# Fitting a minibinder to a Thermoprotei nucleotidyl transferase domain protein

A helical phenylalanine, next to a serine and a proline, marks this site on the target, a polymerase nucleotidyl transferase domain-containing protein from Thermoprotei. All structures and binding effects described here are computed, and none has been measured.

Target sequence: MEELRKLPEKLKSYNVRLLIIFGSTARGDYTEESDIDILVVADSFPSDPREAYEIVKREVDPRVEPTCFSTTTYLKKLESGSPFLMETLEDGKVIYADPEFMEKALTILKEVRKKWDRRGKVWEERVSQ

Starting binder, 75 residues: NIMEYIKLILKEMKEEAEKQGKNLEPSLDSSVFFDAAFEVRKKNPEIKNPDLKKAIDEARFLYQKDPEAFKKLIQ

The predicted pose of the binder on its target:
């Protein structure tokens, strides 16, 4: 936990906008204790997700498993209704968030939720009428 | 039967790409894996969440560390 709070500083050159811990809530409630899943959004992550993963993986405890997005990709996928991104934003533990970025993400989430209904761990598209 | 679940996840990823008129790209962010797993769980409610999580992790590991093995699985 303490080490994760330092991650935005360690990655300052990439300009981290959002850091969330998820895992215990994303796909169902279970107690597998070996992995700590994090979601990291930064402006300057390379476009290759494999490279972004390695950038973060080098800076964290081996048990931490990062999921990385550029700011642009994150917002596009959130707006498209990714169940994963919606769930992590709603249920995840926010360790760091740029205030303006967070406001934008939550606004998008609110608009997308008009199209998608959530029942526990299952996401369904809302039926018009 | 983690390998079976990996194959289900990959099938969903491929089907979603086909709906968009695209091939499954070799450059995949992790939301693609997790979003596919949401659909697998919906279609297969008997699959336990820890097993599905393990399948996600192994699929992402292959994508990350053994791209040729990953490529063969999605064929």
């Amino acid at each position: 936990m303490e080490e994760l709070r330092k991650l935005p500083e360690k990655l300052k050159s990439y300009n981290v906008r959002l850091l969330i811990i998820f895992g215990s809530t994303a796909r169902g409630d279970y107690t597998e204790e070996s992995d700590i899943d994090i979601l990291v959004v930064a402006d300057s992550f390379p476009s290759d997700p494999r490279e972004a993963y390695e950038i973060v993986k080098r800076e964290v405890d081996p048990r931490v498993e990062p999921t990385c997005f550029s700011t642009t990709t994150y917002l596009k996928k959130l707006e498209s209704g990714s169940p994963f991104l919606m769930e992590t934003l709603e249920d995840g533990k926010v360790i760091y968030a740029d205030p303006e970025f967070m406001e934008k993400a939550l606004t998008i989430l609110k608009e997308v939720r008009k199209k998608w209904d959530r029942r526990g761990k299952v996401w369904e598209e809302r039926v018009s009428q | 039967n983690i390998m079976e679940y990996i194959k289900l996840i990959l099938k969903e990823m491929k089907e979603e790409a086909e709906k968009q008129g695209k091939n499954l790209e070799p450059s995949l962010d992790s939301s693609v894996f997790f979003d596919a797993a949401f659909e697998v769980r919906k279609k297969n409610p008997e699959i336990k969440n820890p097993d599905l999580k393990k399948a996600i992790d192994e699929a992402r590991f292959l994508y990350q560390k053994d791209p040729e093995a990953f490529k063969k699985l999605i064929q």

That phenylalanine is target Phe84. The binder meets the site with its second and third helices and the loop leading into helix 2. Each candidate makes one or more swaps in the incumbent, the best binder so far, and is compared with it.

## Helix 2 and the start of helix 3

Q: What does Asp35→Asn do in the binder's helix 2?

A: The modelled interaction gets much weaker. Binder Asp35 rests against target Ser82 and Pro83 and hydrogen bonds to Ser82 and the Phe84 backbone. With asparagine, no reliable complex is predicted. The two side chains are similar in size, so the charged carboxylate probably matters, as it often does beside the backbone NH groups that begin a helix.

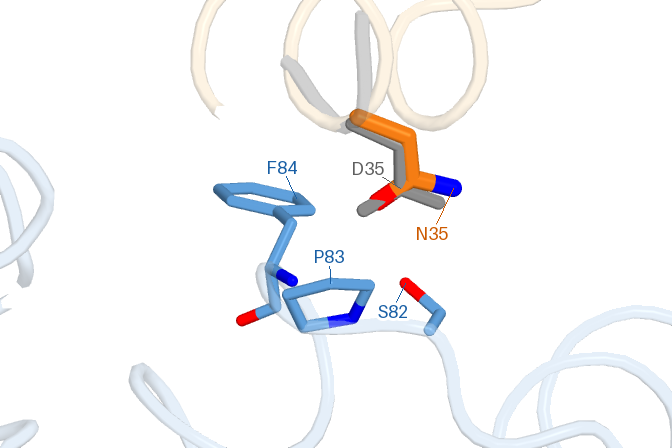
Asp35→Asn is overlaid on the earlier pose, with the old side chain gray, the new one orange, and target Ser82, Pro83 and Phe84 blue. The close-ups each come from a single predicted structure, whose polar contacts are dashed; the text goes by what most predictions agree on, which may be fewer bonds.

Q: How does Asn49→Glu, early in helix 3, fare?

A: It scores far above the start and becomes the incumbent. Asparagine has no lasting partner, whereas the longer, negative glutamate forms a salt bridge with target Lys121. Binder Arg41 also meets Lys121, and binder Lys42 pairs with target Glu124, suggesting that the gain comes from a wider interface.

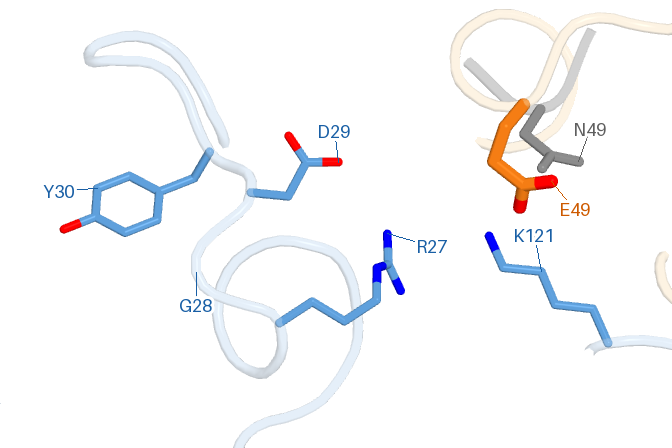
Asn49→Glu is shown with target Lys121 and the stretch from Arg27 to Tyr30.

Q: What about Pro50→Lys, one residue along?

A: Predicted affinity is essentially unchanged, and proline stays. Neither side chain holds on to the target, and the only new feature is that binder Arg41 brings its positive charge near that of target Lys121.

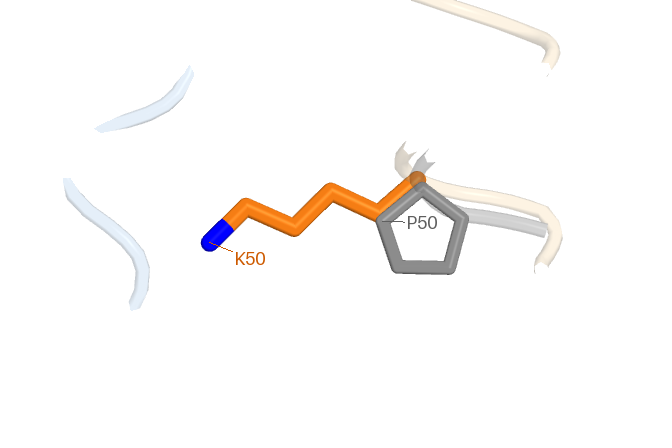
Pro50→Lys appears with no target residue close enough to draw.

Q: What follows from reversing a charge with Glu49→Lys?

A: The swap is expected to reduce affinity, so Glu49 remains. The salt bridge to target Lys121 disappears, as do the contacts recently gained by binder Arg41 and Lys42. Since neither asparagine nor lysine finds a partner here, negative charge seems to be what engages this edge.

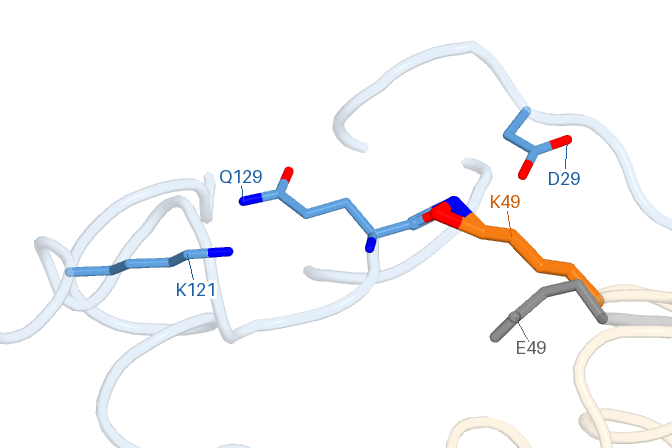
Glu49→Lys is drawn with target Asp29, Lys121 and Gln129.

Q: How does Ser31→Tyr, at the start of helix 2, compare?

A: It scores below the incumbent and is dropped. Serine lies against target Phe69, and tyrosine reaches target Lys77 as well. However, binder Asp29 loses its salt bridge to that lysine, so the bulky ring appears to displace a more useful partner.

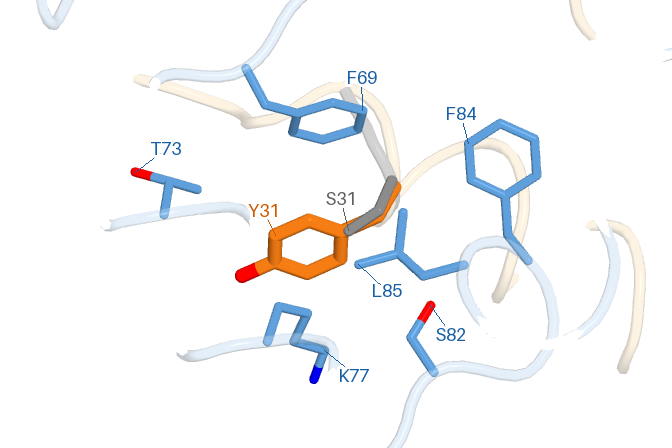
Ser31→Tyr is shown among target residues including Phe69, Thr73 and Lys77.

Q: What is the effect of Phe38→Asn, farther along helix 2?

A: The modelled interaction gets stronger, and Asn38 is carried forward. Phenylalanine lies against target Pro83, Phe84, Glu87 and Trp123. Asparagine keeps Pro83 and Trp123 and adds a hydrogen bond to the Trp123 backbone. Binder Ser31 gains a hydrogen bond to target Lys77, though binder Lys42 loses its salt bridge. Less bulk may let the helix settle more comfortably.

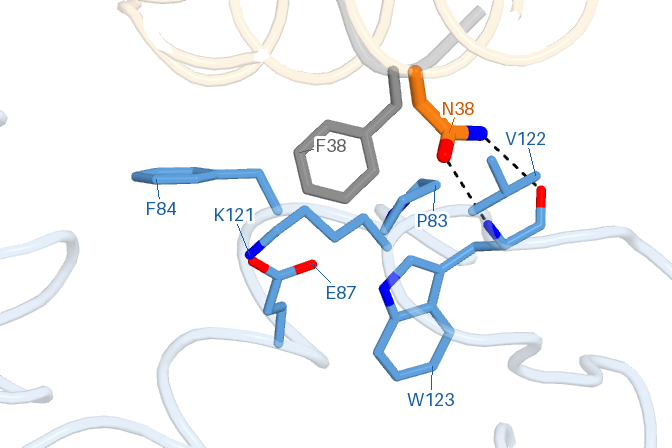
Phe38→Asn appears with target Pro83, Phe84, Glu87 and Lys121 through Trp123.

Q: With Asn38 in place, what does Pro50→Lys do?

A: The candidate scores about level with the incumbent, which stays. Position 50 still has no steady partner, and losing the hydrogen bond from binder Ser31 to target Lys77 has no evident cost.

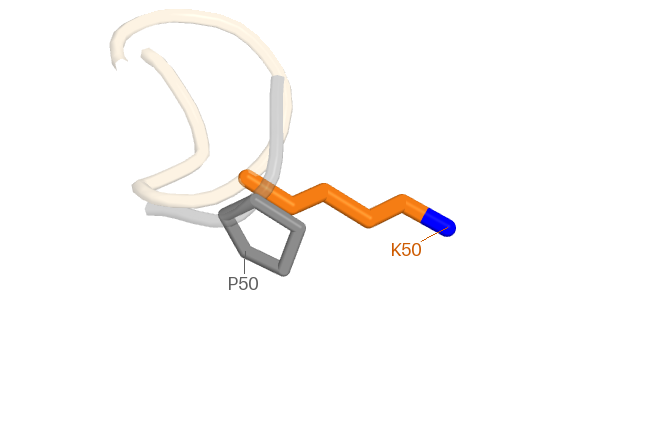
Pro50→Lys is shown without target residues, as none lies near enough.

Q: How do Phe34→Leu in helix 2 and Glu49→Lys and Lys53→Arg in helix 3 fare together?

A: The set is computed to be highly unfavorable and is discarded. In the incumbent, Phe34 nestles against target Phe22 and Phe84, Glu49 touches target Lys121, and Lys53 pairs with target Asp37. The candidate cannot be placed with confidence, and this comparison cannot divide the loss among the swaps.

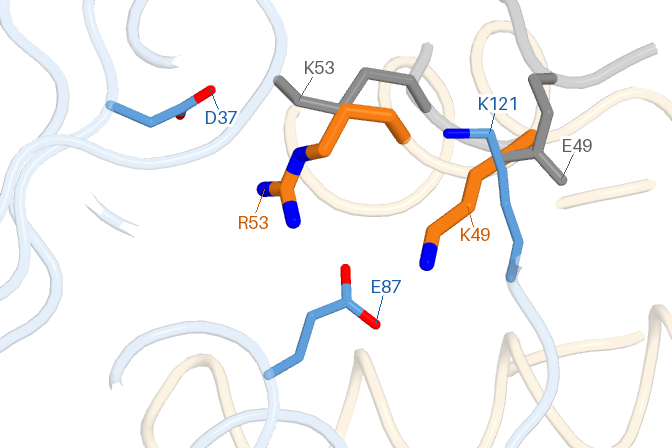
Lys53→Arg and Glu49→Lys are overlaid on the earlier pose with target Asp37, Glu87 and Lys121.

## The loop and the far end of helix 3

Q: What happens with Leu28→Asp in the binder's loop?

A: The modelled interaction gets weaker, so leucine stays. Either residue only grazes target Pro49, but binder Ser30 loses contact with target Thr67, and binder Ser31 and Tyr63 lose hydrogen bonds. Replacing a hydrophobic side chain with a charge may unsettle the loop.

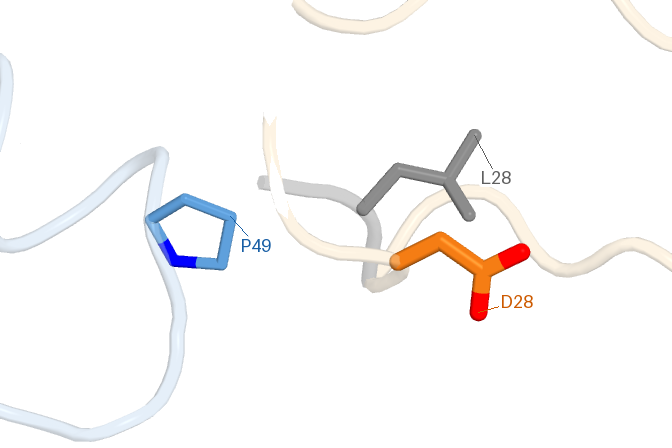
Leu28→Asp is drawn beside target Pro49.

Q: What comes of Ser27→Asp in the loop with Arg60→Lys and Tyr63→Glu in helix 3?

A: This candidate scores below the incumbent and is set aside. Asp27, replacing a serine that hardly reaches the target, forms a salt bridge with target Arg50 but sits near the negative target Asp48. Glu63 also pairs with Arg50, in place of tyrosine's packing and backbone hydrogen bond. Lys60 loses arginine's hydrogen bonds to target Thr67 and the Pro66 backbone. The new bridges apparently fail to offset the costs, though no swap is isolated.

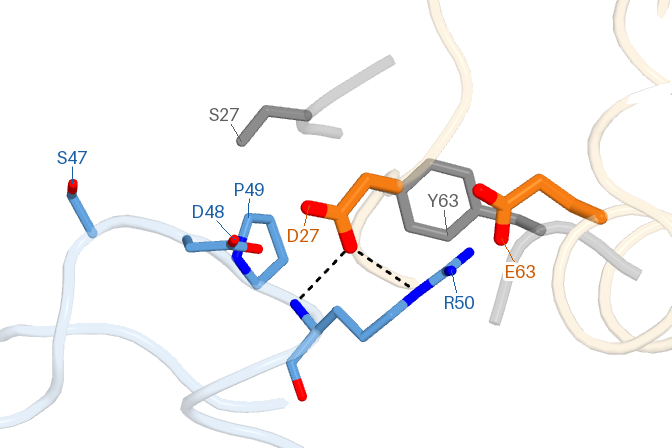
Ser27→Asp and Tyr63→Glu appear with target Ser47, Asp48, Pro49 and Arg50.

Q: How does Gln64→Trp, late in helix 3, turn out?

A: It is expected to reduce affinity and is not kept. Both side chains lie against target Arg50 and Tyr53, but glutamine also hydrogen bonds to target Glu54 and the Arg50 backbone. Tryptophan adds target Pro49 and bonds to Arg50 through its own backbone, while binder Tyr63 loses its hold there. Even with binder Arg60 and Phe61 gaining contacts, the compact amide seems the better fit.

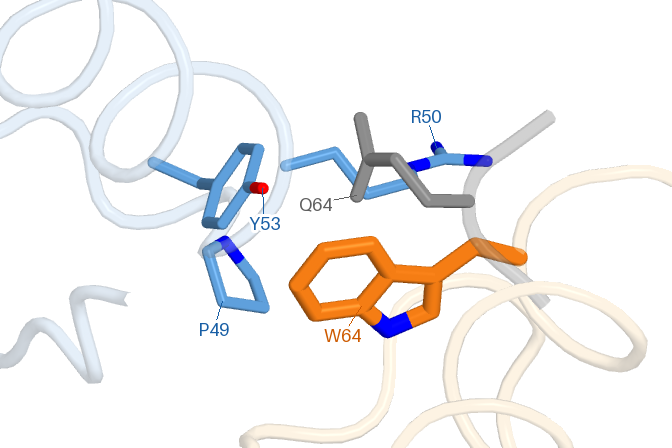
Gln64→Trp is shown with target Pro49, Arg50 and Tyr53, the old binder overlaid on the new pose.

## The aromatic patch and its surroundings

Q: What is the result of Lys11→Ser in helix 1, Ser30→Leu in the loop and Phe34→Met in helix 2?

A: The set is computed to be roughly neutral, and the incumbent stays. Position 11 has no steady target contact either way. Met34 keeps target Phe84 but loses Phe22, while Leu30 adds both rings to serine's contact with target Thr67. Leucine may cover what methionine leaves open. Elsewhere, binder Ser27 gains a hydrogen bond to target Asp48, and binder Lys53 loses its salt bridge.

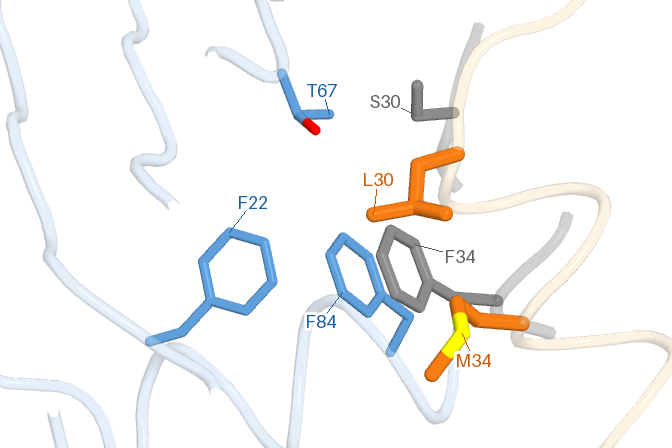
Ser30→Leu and Phe34→Met are drawn with target Phe22, Thr67 and Phe84.

Q: Where do Asp29→Phe in the loop, Arg41→Asp in helix 2 and Lys65→Asn in helix 3 leave the design?

A: It scores far below the incumbent and is dropped. Salt bridges from Asp29 to target Lys77 and from Lys65 to target Glu54 vanish. Asp41 merely brushes target Val122, where arginine also hydrogen bonds to the Lys121 backbone. The binder shifts, and its Phe34 leaves target Phe22, plausibly because several polar anchors go at once.

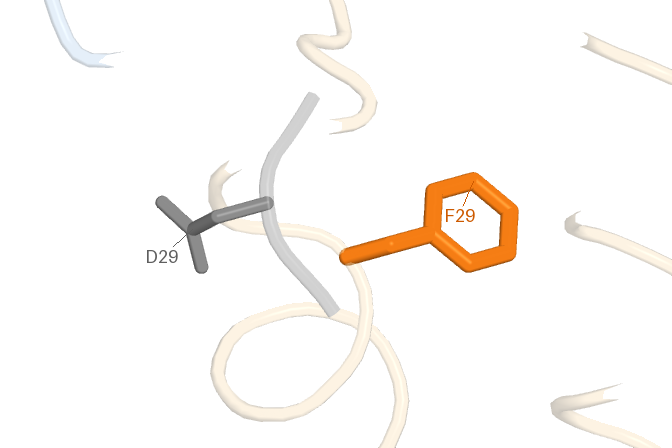
Asp29→Phe is shown with the old binder overlaid on the new pose and no target residue near enough to draw.

Q: What does Asp35→Glu do in the binder's helix 2?

A: A large reduction in affinity is expected, so aspartate stays. Glutamate still hydrogen bonds to target Ser82 and touches Pro83, but misses the Phe84 backbone. The binder moves, and its Asp29 parts from target Lys77. Together with the asparagine result, this suggests that both length and charge matter.

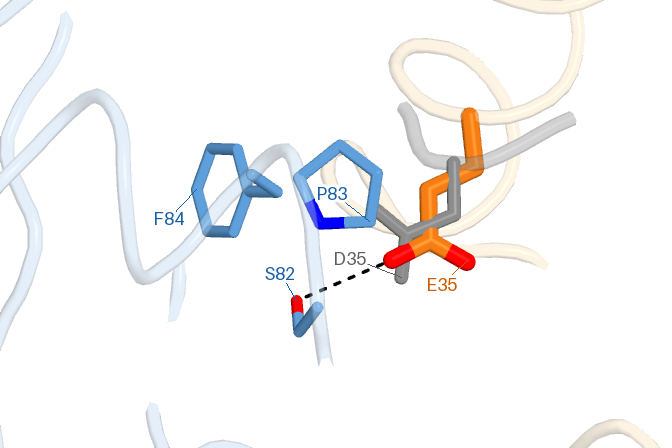
Asp35→Glu appears with target Ser82, Pro83 and Phe84.

Q: How do Leu28→Ile in the loop, Asn38→Ala in helix 2 and Tyr63→Phe in helix 3 perform?

A: Together they are expected to enhance affinity, and all three enter the incumbent. Ile28, like leucine, only skims target Pro49. Ala38 gives up target Trp123 and scarcely reaches Pro83, so asparagine's hydrogen bond looks dispensable. Phe63 loses a backbone hydrogen bond to target Arg50 but lies against both Pro49 and Arg50. Binder Ser30 also gains contact with target Phe69 and a hydrogen bond to the Cys68 backbone. No single swap can take the credit.

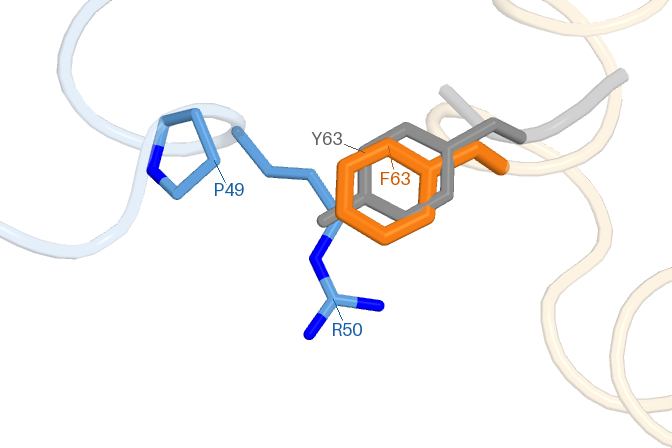
Tyr63→Phe is drawn with target Pro49 and Arg50.

Q: What does Phe34→Leu do on its own in helix 2?

A: The modelled interaction gets far weaker, and phenylalanine stays. Its ring meets target Phe22 and Phe84, whereas the leucine candidate has no dependable placement. A shorter, branched side chain probably fills this patch poorly. This swap alone could explain the loss in the earlier candidate that contains it.

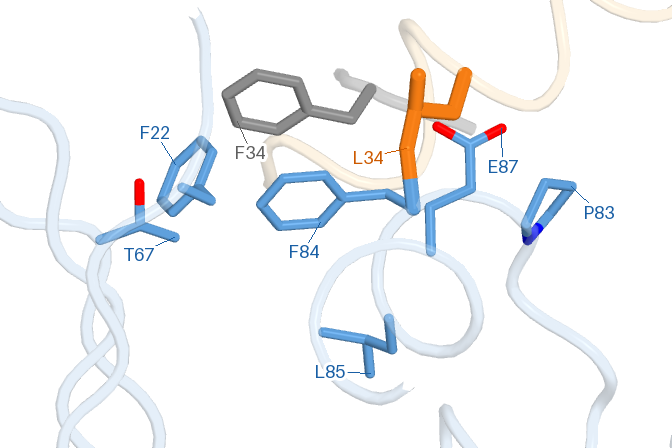
Phe34→Leu is shown among target residues including Phe22, Thr67 and Phe84.

Q: How does Ser31→Tyr fare in helix 2 of this incumbent?

A: It is again computed to be unfavorable, and serine remains. Tyrosine keeps target Phe69 and adds Lys77, while binder Asp29 loses both target Thr73 and its Lys77 salt bridge. The repeat supports the idea of competition for that lysine.

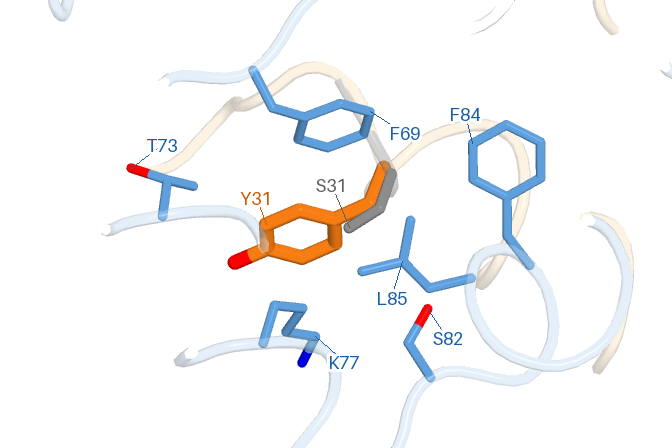
Ser31→Tyr appears with target residues including Phe69, Thr73 and Lys77.

Q: What results from Phe34→Asp in helix 2 with Lys53→Glu and Arg60→Asn in helix 3?

A: The candidate scores far below the incumbent, and no trustworthy complex emerges. In the incumbent's arrangement, Asp34 would put a charge against target Phe22 and Phe84, Glu53 would face the negative target Asp37, and Asn60 would probably fall short of target Pro66 and Thr67. Any of these could contribute.

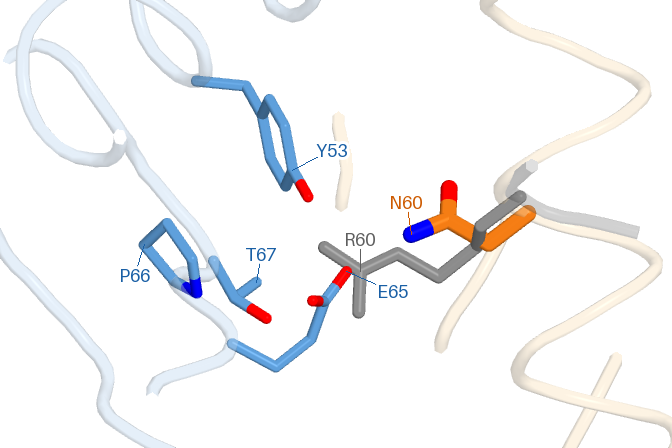
Arg60→Asn is overlaid on the earlier pose with target Tyr53, Glu65, Pro66 and Thr67.

## The whole interface

The best design carries Leu28→Ile, Phe38→Ala, Asn49→Glu and Tyr63→Phe. It scores far above the start, and its interface is predicted with confidence.

Final sequence: NIMEYIKLILKEMKEEAEKQGKNLEPSIDSSVFFDAAAEVRKKNPEIKEPDLKKAIDEARFLFQKDPEAFKKLIQ

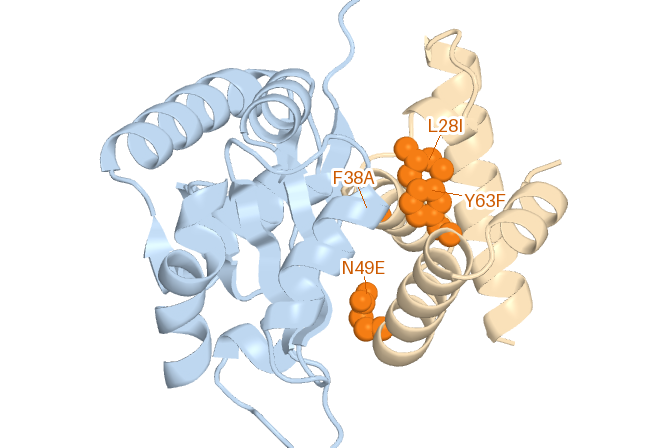
The final complex shows the target in pale blue and the binder in pale orange, with side chains that differ from the start as orange spheres.

The predictions favor a binder centered on aromatic Phe34, against target Phe22 and Phe84, and short, acidic Asp35, at target Ser82 and the Phe84 backbone. Single swaps also support glutamate at binder position 49 near target Lys121, glutamine at 64, small serine at 31, a hydrophobic residue at 28 and something smaller than phenylalanine at 38.

Grouped swaps give less direct support to binder Asp29, Lys53 and Lys65, opposite target Lys77, Asp37 and Glu54 respectively, and to binder Arg60 for hydrogen bonding and Phe63 for packing.

The predictions disfavor lengthening or neutralizing binder Asp35, and placing leucine at 34, lysine at 49 or aspartate at 28. They also argue against large rings at 31 and 64, where extra packing comes at the expense of polar contacts.